# Designing a minibinder for actin-binding Rho-activating protein

This site on actin-binding Rho-activating protein poses a mixed chemical problem. Greasy side chains, including phenylalanine and tryptophan, lie among charged residues and polar loops, so a binder must cover hydrocarbon without stranding polar groups. All structures and binding effects here are computed predictions, not measurements.

Target sequence: MRGKDAHAHIGKEMEELCLVIRNTGKKEQDGQVRITFKQLFDRYVTISNKLVGVLLRARKYGLVDFEGEMLWQGKDDSVVITLFEDKDYPGIS

Starting binder, 92 residues: MSIEELEELMREILRMLNRGELSDEEILRMFERLRRELEKLMRRIEEEGDSDEEIIQKIRYLIDGIEYWMDEVEERIARRRGRKSRSKKKRR

In silico complex, binder last:
Amino acid sequence: MRGKDAHAHIGKEMEELCLVIRNTGKKEQDGQVRITFKQLFDRYVTISNKLVGVLLRARKYGLVDFEGEMLWQGKDDSVVITLFEDKDYPGIS
Amino acid sequence: MSIEELEELMREILRMLNRGELSDEEILRMFERLRRELEKLMRRIEEEGDSDEEIIQKIRYLIDGIEYWMDEVEERIARRRGRKSRSKKKRR
């Protein structure tokens, strides 16, 4: 049985993801930060093996956006992930 | 058995999930089996003594995506059961 706090725990991982994207990606003229999946994947090799799950959850909560139902390493290396800087972390409680 | 075949199976499971072709419980079973096959593959690669870290990380990311979608399906099942046990949606 999945734990009752799974979403709350993943929220901390989403905050970490946003920091990594902000520090590694490129802030563009619209004020949003963009990074390819390949660049982010390379950074996460030494951080965590949960990158794909955290990205999917962050998109669900409106913190990032990218195309596709999944991020397939190799095939999706060039997929752009956009961090929306003007959104507060929504709070999963 | 190969990473490419397991990737394709995951894509097919996601397609079936989105089209509603299988019950949520069947989808969960398929994801659990796929996760086990990916874990077995990862162990075989590690046992070869010449581990390809890039492929191992690819397997880990596939498992991670599987766990996300399993959570989504489980939430859907729980919401359906919770809706049935609640009275009317309108309180006032």
């Amino acid at each position: 049985m999945r734990g009752k706090d799974a979403h709350a725990h993943i929220g901390k991982e989403m905050e970490e993801l946003c920091l990594v994207i902000r520090n590694t990606g490129k802030k563009e003229q619209d004020g949003q930060v963009r990074i390819t999946f390949k660049q982010l994947f390379d950074r996460y090799v030494t951080i965590s093996n949960k990158l794909v799950g955290v990205l999917l959850r962050a998109r669900k909560y409106g913190l990032v956006d990218f195309e596709g139902e999944m991020l397939w390493q190799g095939k999706d290396d060039s997929v752009v992930i956009t961090l929306f800087e003007d959104k507060d972390y929504p709070g999963i409680s | 058995m190969s990473i490419e075949e397991l990737e394709e199976l995951m894509r097919e499971i996601l397609r079936m999930l989105n089209r509603g072709e299988l019950s949520d419980e069947e989808i969960l079973r398929m994801f659990e089996r796929l996760r086990r096959e990916l874990e077995k593959l990862m162990r075989r690669i590690e046992e070869e003594g010449d581990s390809d870290e890039e492929i191992i990380q690819k397997i880990r990311y596939l498992i991670d995506g599987i766990e996300y979608w399993m959570d989504e399906v489980e939430e859907r099942i729980a919401r359906r059961r919770g809706r049935k046990s609640r009275s009317k949606k309108k309180r006032r």

Every mutation is in the binder. Each design is built from, and compared with, the reference: the best design so far.

## Contacts along helices 1 and 3

For the R35K, L62K design, which way does predicted binding move?

Result: Downward. Position 35, in helix 2, makes no steady contact either way. Lys62, in helix 3, rests on target Trp72 as leucine does, but binder Leu14 loses that ring. A charge may suit this greasy spot poorly.

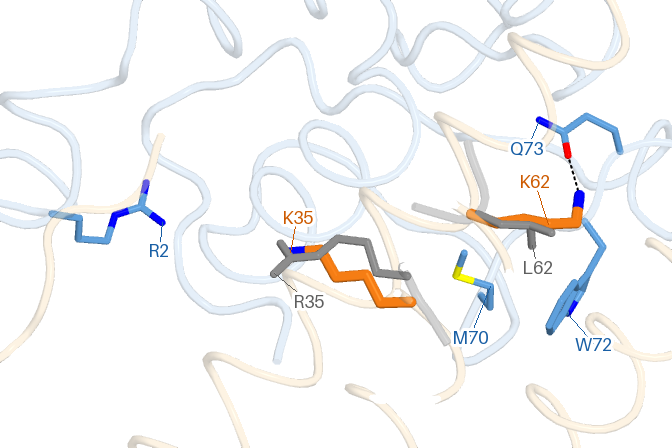
L62K and R35K with target Met70, Trp72 and Gln73; old side chains are gray, new ones orange and target residues blue. In every panel, a dashed line is a polar contact in that particular model; the text counts only contacts that most of the models share.

Where does E7N, E75D stand relative to the reference?

Result: Behind it in predicted binding. Asn7, in helix 1, keeps glutamate's contact with target Trp72, though binder Leu14 again loses its own. Asp75, in helix 3, gives up the salt bridge to target Lys60, perhaps for lack of reach.

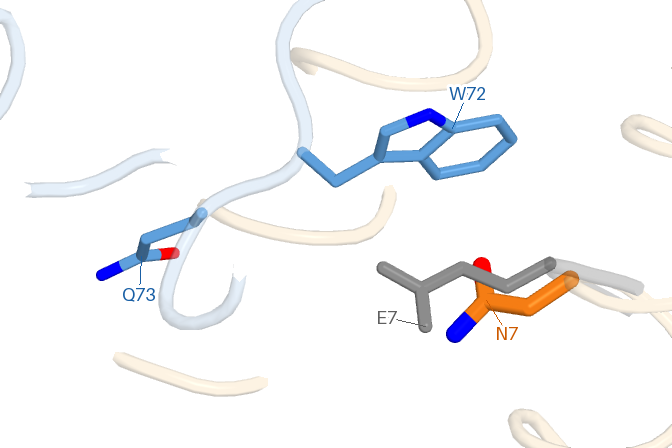
E7N with target Trp72 and Gln73.

Is K58W with Y61N harmful or helpful?

Result: Helpful, the prediction says, and this becomes the reference. Trp58 replaces lysine against target Gln73, offering a broader surface. Tyr61 lies against target Phe41, Asn49, Leu51 and Val52; the smaller Asn61 keeps Val52 and hydrogen-bonds to Gln73. Neither mutation can be credited alone.

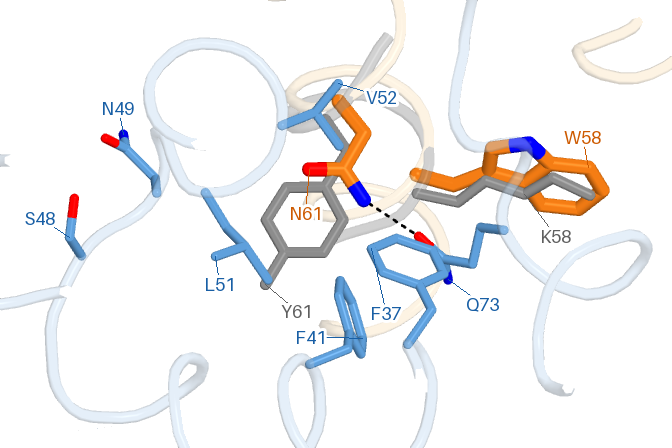
Y61N and K58W with target Phe41, Asn49, Leu51, Val52 and Gln73.

What would you expect E7D with E72Y to do to binding?

Result: Probably weaken it greatly. The reference sets Glu7 on target Trp72 and pairs Glu72 with target Lys60. Tyrosine cannot make that salt bridge, but this design has no reliable pose, so the cause is uncertain.

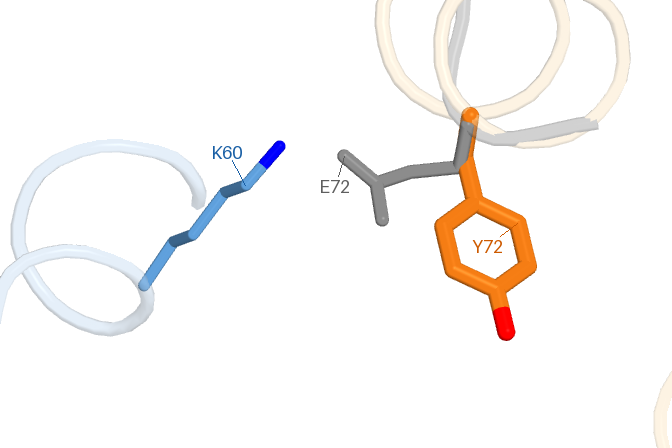
E72Y, laid onto the earlier pose, with target Lys60.

Which direction does predicted binding take with M10L and L14N?

Result: Sharply downward. Leu10 keeps methionine's contacts with target Met70 and Trp72. Position 14 moves from Trp72 to target Glu69, and binder Arg11 also leaves the ring. Binder Glu7 gains a salt bridge to target Lys75, but the thinner cover on Trp72 may matter more.

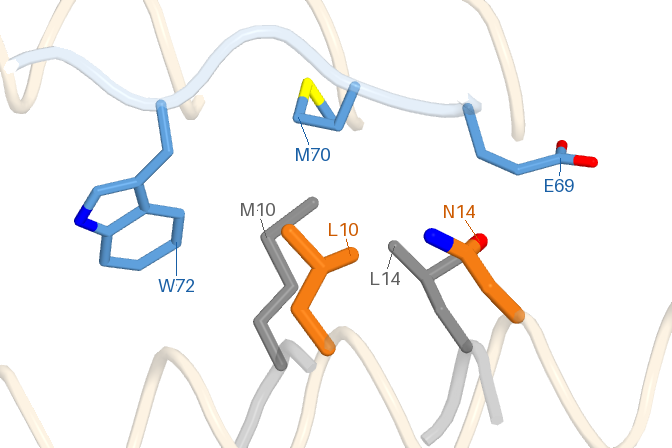
M10L and L14N with target Glu69, Met70 and Trp72.

## The target helix and its flanking loops

How does D64Y, Y68L compare with the reference?

Result: Far behind in modelled binding, with no trustworthy pose. The reference's Asp64 touches target Lys50 and hydrogen-bonds to the Gly53 backbone, while its Tyr68 covers target Leu56 and Arg57. Crowding at 64 or losing the ring at 68 could be responsible.

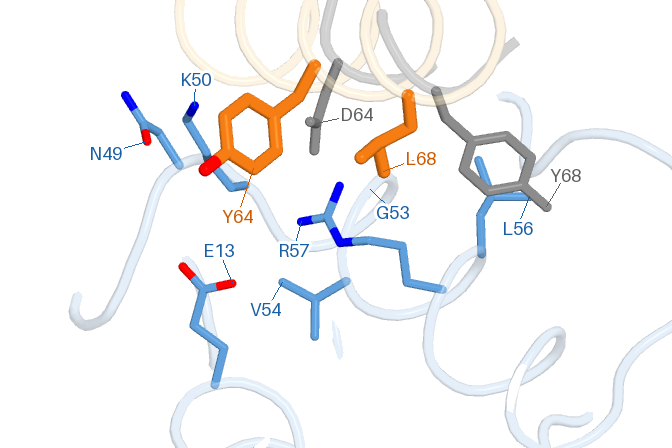
D64Y and Y68L, laid onto the earlier pose, with target Lys50, Gly53, Leu56 and Arg57.

Do Y68W and E72T help or harm?

Result: They are predicted to harm severely. Tryptophan may be too bulky for tyrosine's place on target Leu56 and Arg57, and threonine lacks glutamate's charge for target Lys60. The pose is too uncertain to test either idea.

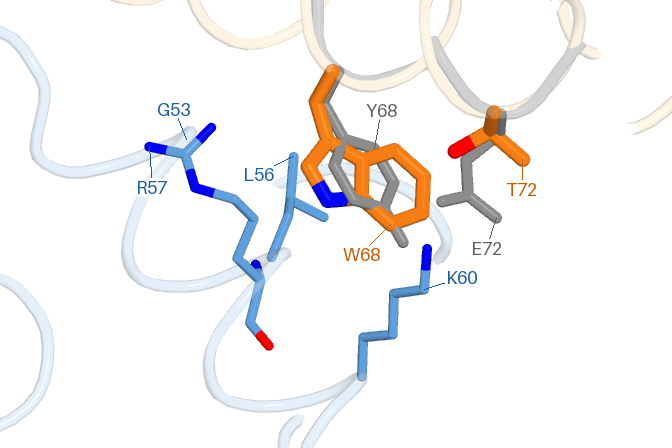
Y68W and E72T, laid onto the earlier pose, with target Leu56, Arg57 and Lys60.

What should R60E with L62R do to binding strength?

Result: Probably reduce it greatly. Glu60 trades arginine's packing on target Asn49 for a hydrogen bond. Arg62 stays on target Trp72 and bonds to Gln73, but binder Leu14 loses Trp72 and binder Gln57 loses target Phe41. As with lysine, a charge at 62 is a plausible culprit.

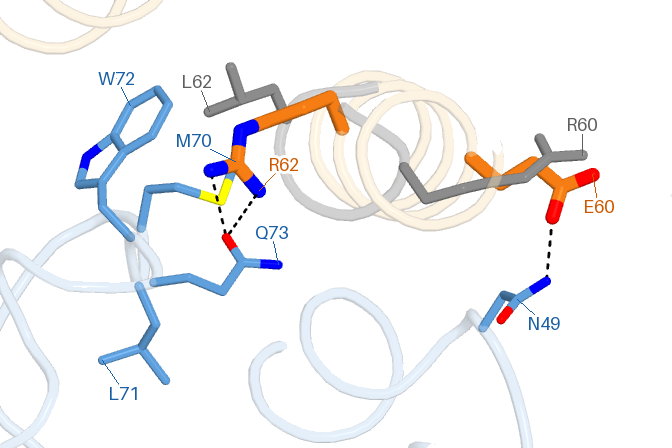
L62R and R60E with target Asn49, Trp72 and Gln73.

Does predicted binding shift with E54I and E75A?

Result: Not appreciably, and the reference stays. Position 54 only grazes target Gln73 as either residue. Ala75 drops the salt bridge to target Lys60, suggesting that this pairing is dispensable here.

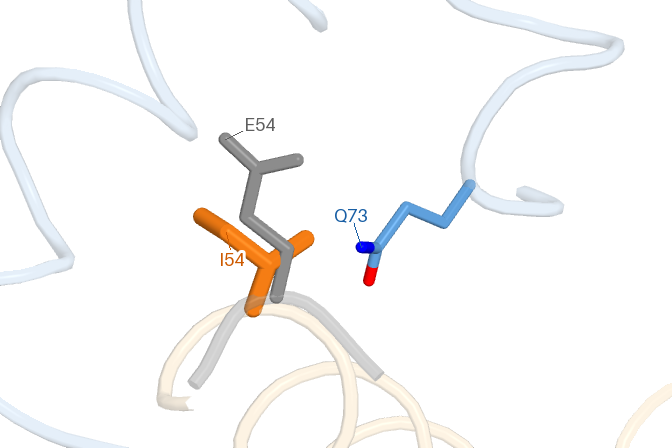
E54I with target Gln73.

Where does R60E, Y68F stand?

Result: Ahead in predicted binding, making it the reference. Glu60 keeps arginine's packing on target Asn49 and adds a hydrogen bond. Phe68 retains target Leu56 and Arg57 and also touches Lys60; a ring without a hydroxyl may suit their hydrocarbon portions. Binder Gln57 gains target Val45. R60E's presence here further implicates L62R in the earlier loss.

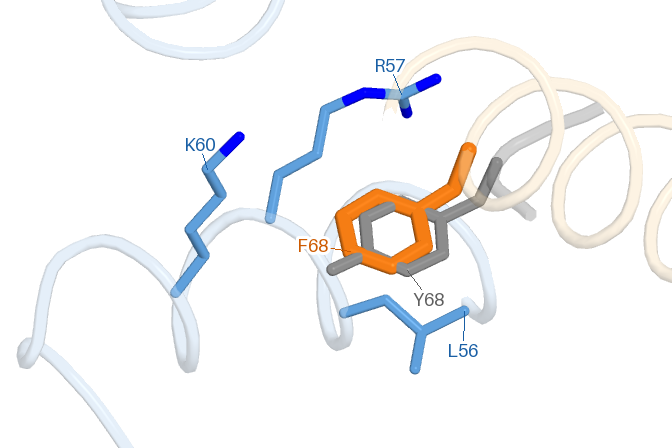
Y68F with target Leu56, Arg57 and Lys60.

Is Q57N with E60N helpful or harmful?

Result: Helpful in the model, and both are carried forward. Asn57 merely brushes target Phe41, Val45 and Asn49, where glutamine packs. Asn60 stays on Asn49 without glutamate's hydrogen bond. Binder Asn61, however, gains a backbone-to-backbone hydrogen bond with Asn49, so shorter neighbours may let this loop settle closer.

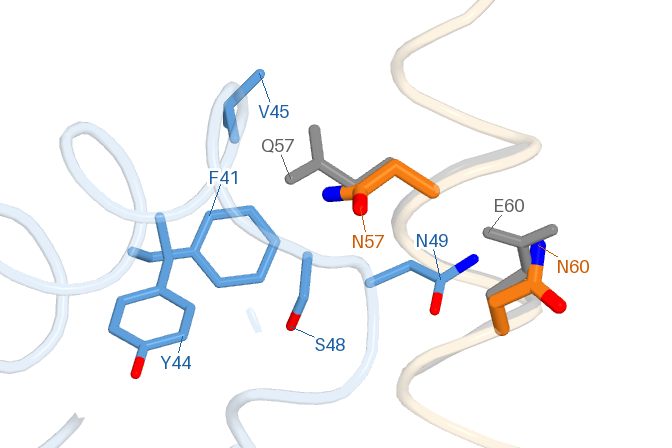
Q57N and E60N with target Phe41, Val45, Ser48 and Asn49.

## Around target Trp72 and Lys60

What would you expect from W58Q with E75Q?

Result: Probably much weaker binding. Trp58 by now spans target Phe41, Trp72 and Gln73, whereas glutamine reaches only Gln73. Gln75 loses the salt bridge to target Lys60, and binder Asn61 loses its bonds to the target Asn49 backbone. Given the tolerance for Ala75, the missing ring is the likelier cause.

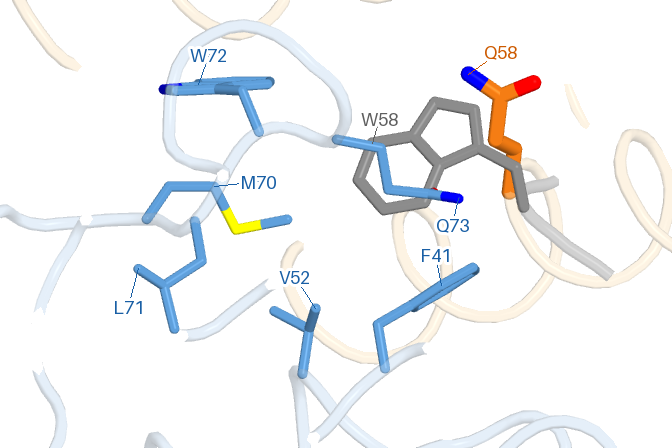
W58Q with target Phe41, Trp72 and Gln73.

Which way do R11W and N18S send predicted binding?

Result: Steeply down. Arg11 lies on target Trp72, despite the like charge of nearby target Lys75; Trp11 touches target Met70 instead. Ser18, perhaps too short, loses asparagine's hydrogen bond to target Glu69. Either loss could matter.

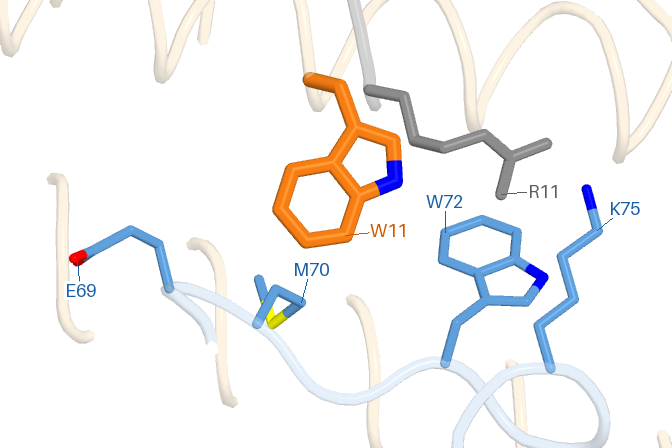
R11W with target Met70, Trp72 and Lys75.

How does E72D, E75N rank against the reference?

Result: Far behind in computed binding. Asp72 keeps the salt bridge to target Lys60 but not the packing, and Asn75 loses its bridge. Farther off, binder Trp58 loses target Phe41 and binder Asn61 loses the target Asn49 backbone, hinting at a shift of helix 3.

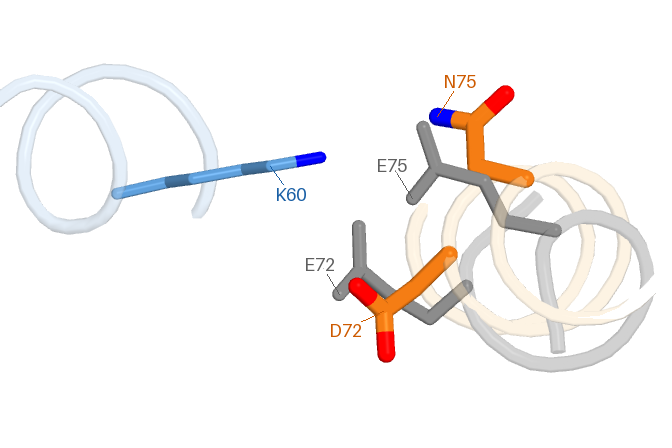
E72D and E75N with target Lys60.

Are E7Q and E54L harmful or helpful?

Result: Very harmful, by prediction. Gln7 still touches target Trp72, and position 54 has no steady contact before or after, so local contacts do not explain this. Elsewhere, binder Trp58 loses target Phe41 and Trp72, and binder Asn61 loses its backbone-to-backbone bond.

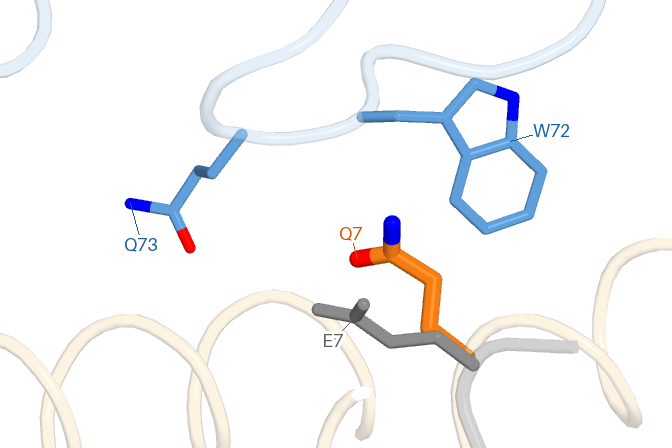
E7Q with target Trp72 and Gln73.

What is R11D with E72L likely to do to binding?

Result: Probably weaken it greatly. Asp11 still touches target Trp72, but has less surface than arginine to lay on the ring. Leu72 loses both the packing and the salt bridge with target Lys60, and binder Asn61 again loses its backbone-to-backbone bond.

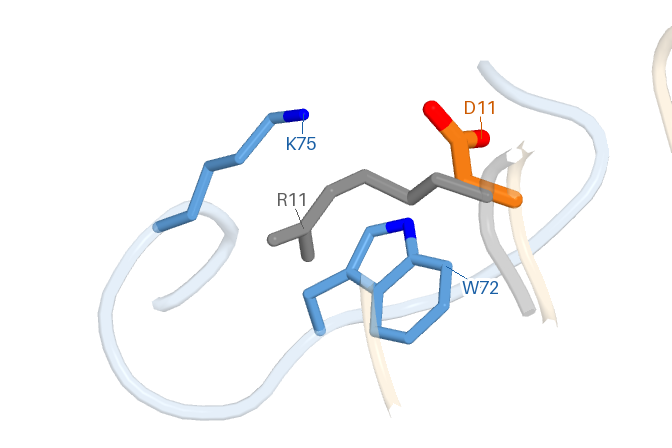
R11D with target Trp72 and Lys75.

For D64Q with E72L, which way does predicted binding move?

Result: Essentially neither way, so the reference stays. Gln64 keeps target Lys50 but loses aspartate's hydrogen bond to Gly53 and salt bridge to Arg57. Leu72 again leaves target Lys60, while binder Asn57 gains packing on target Asn49. These salt bridges appear expendable, which points toward R11D in the previous design.

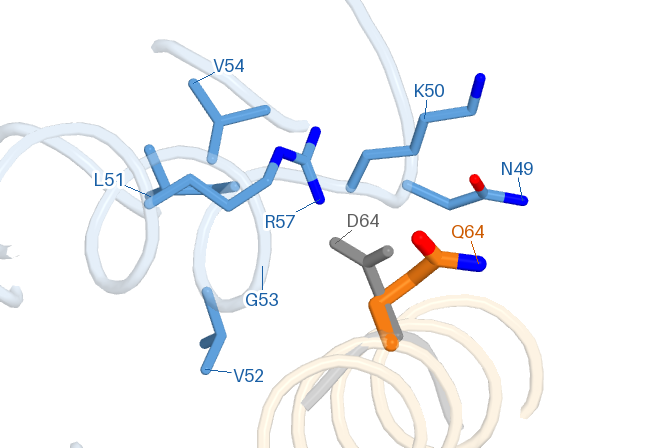
D64Q with target Lys50, Gly53 and Arg57.

## What the target wants

The best design carries Q57N, K58W, R60N, Y61N and Y68F. It is predicted to bind far better than the start, with a confidently modelled interface.

Final sequence: MSIEELEELMREILRMLNRGELSDEEILRMFERLRRELEKLMRRIEEEGDSDEEIINWINNLIDGIEFWMDEVEERIARRRGRKSRSKKKRR

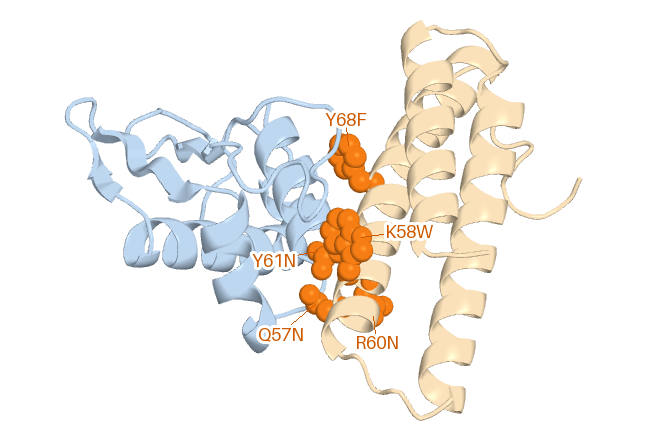
The final complex, target pale blue and binder pale orange, with side chains changed from the start as orange spheres.

Because the mutations come in pairs, individual preferences are inferences. The predictions favor enclosing target Trp72 with binder Met10, Arg11, Leu62 and Trp58, whose large ring also reaches target Phe41. They favor short, polar asparagines at binder positions 57, 60 and 61, with Asn61 bonding to the target backbone at Asn49, Leu51 and Val52. Phenylalanine suits position 68, over target Leu56, Arg57 and Lys60, while binder Leu14, Asn18 and Trp69 meet target Glu69.

The salt bridges from binder Asp64, Glu72 and Glu75 can each be lost in some pairings, although most designs that alter these residues are predicted to bind worse. The predictions argue against a positive charge at 62, removing the ring at 58, a polar residue at 14, and replacing Glu7 or Arg11. They also urge caution with larger rings at 64, 68 and 72.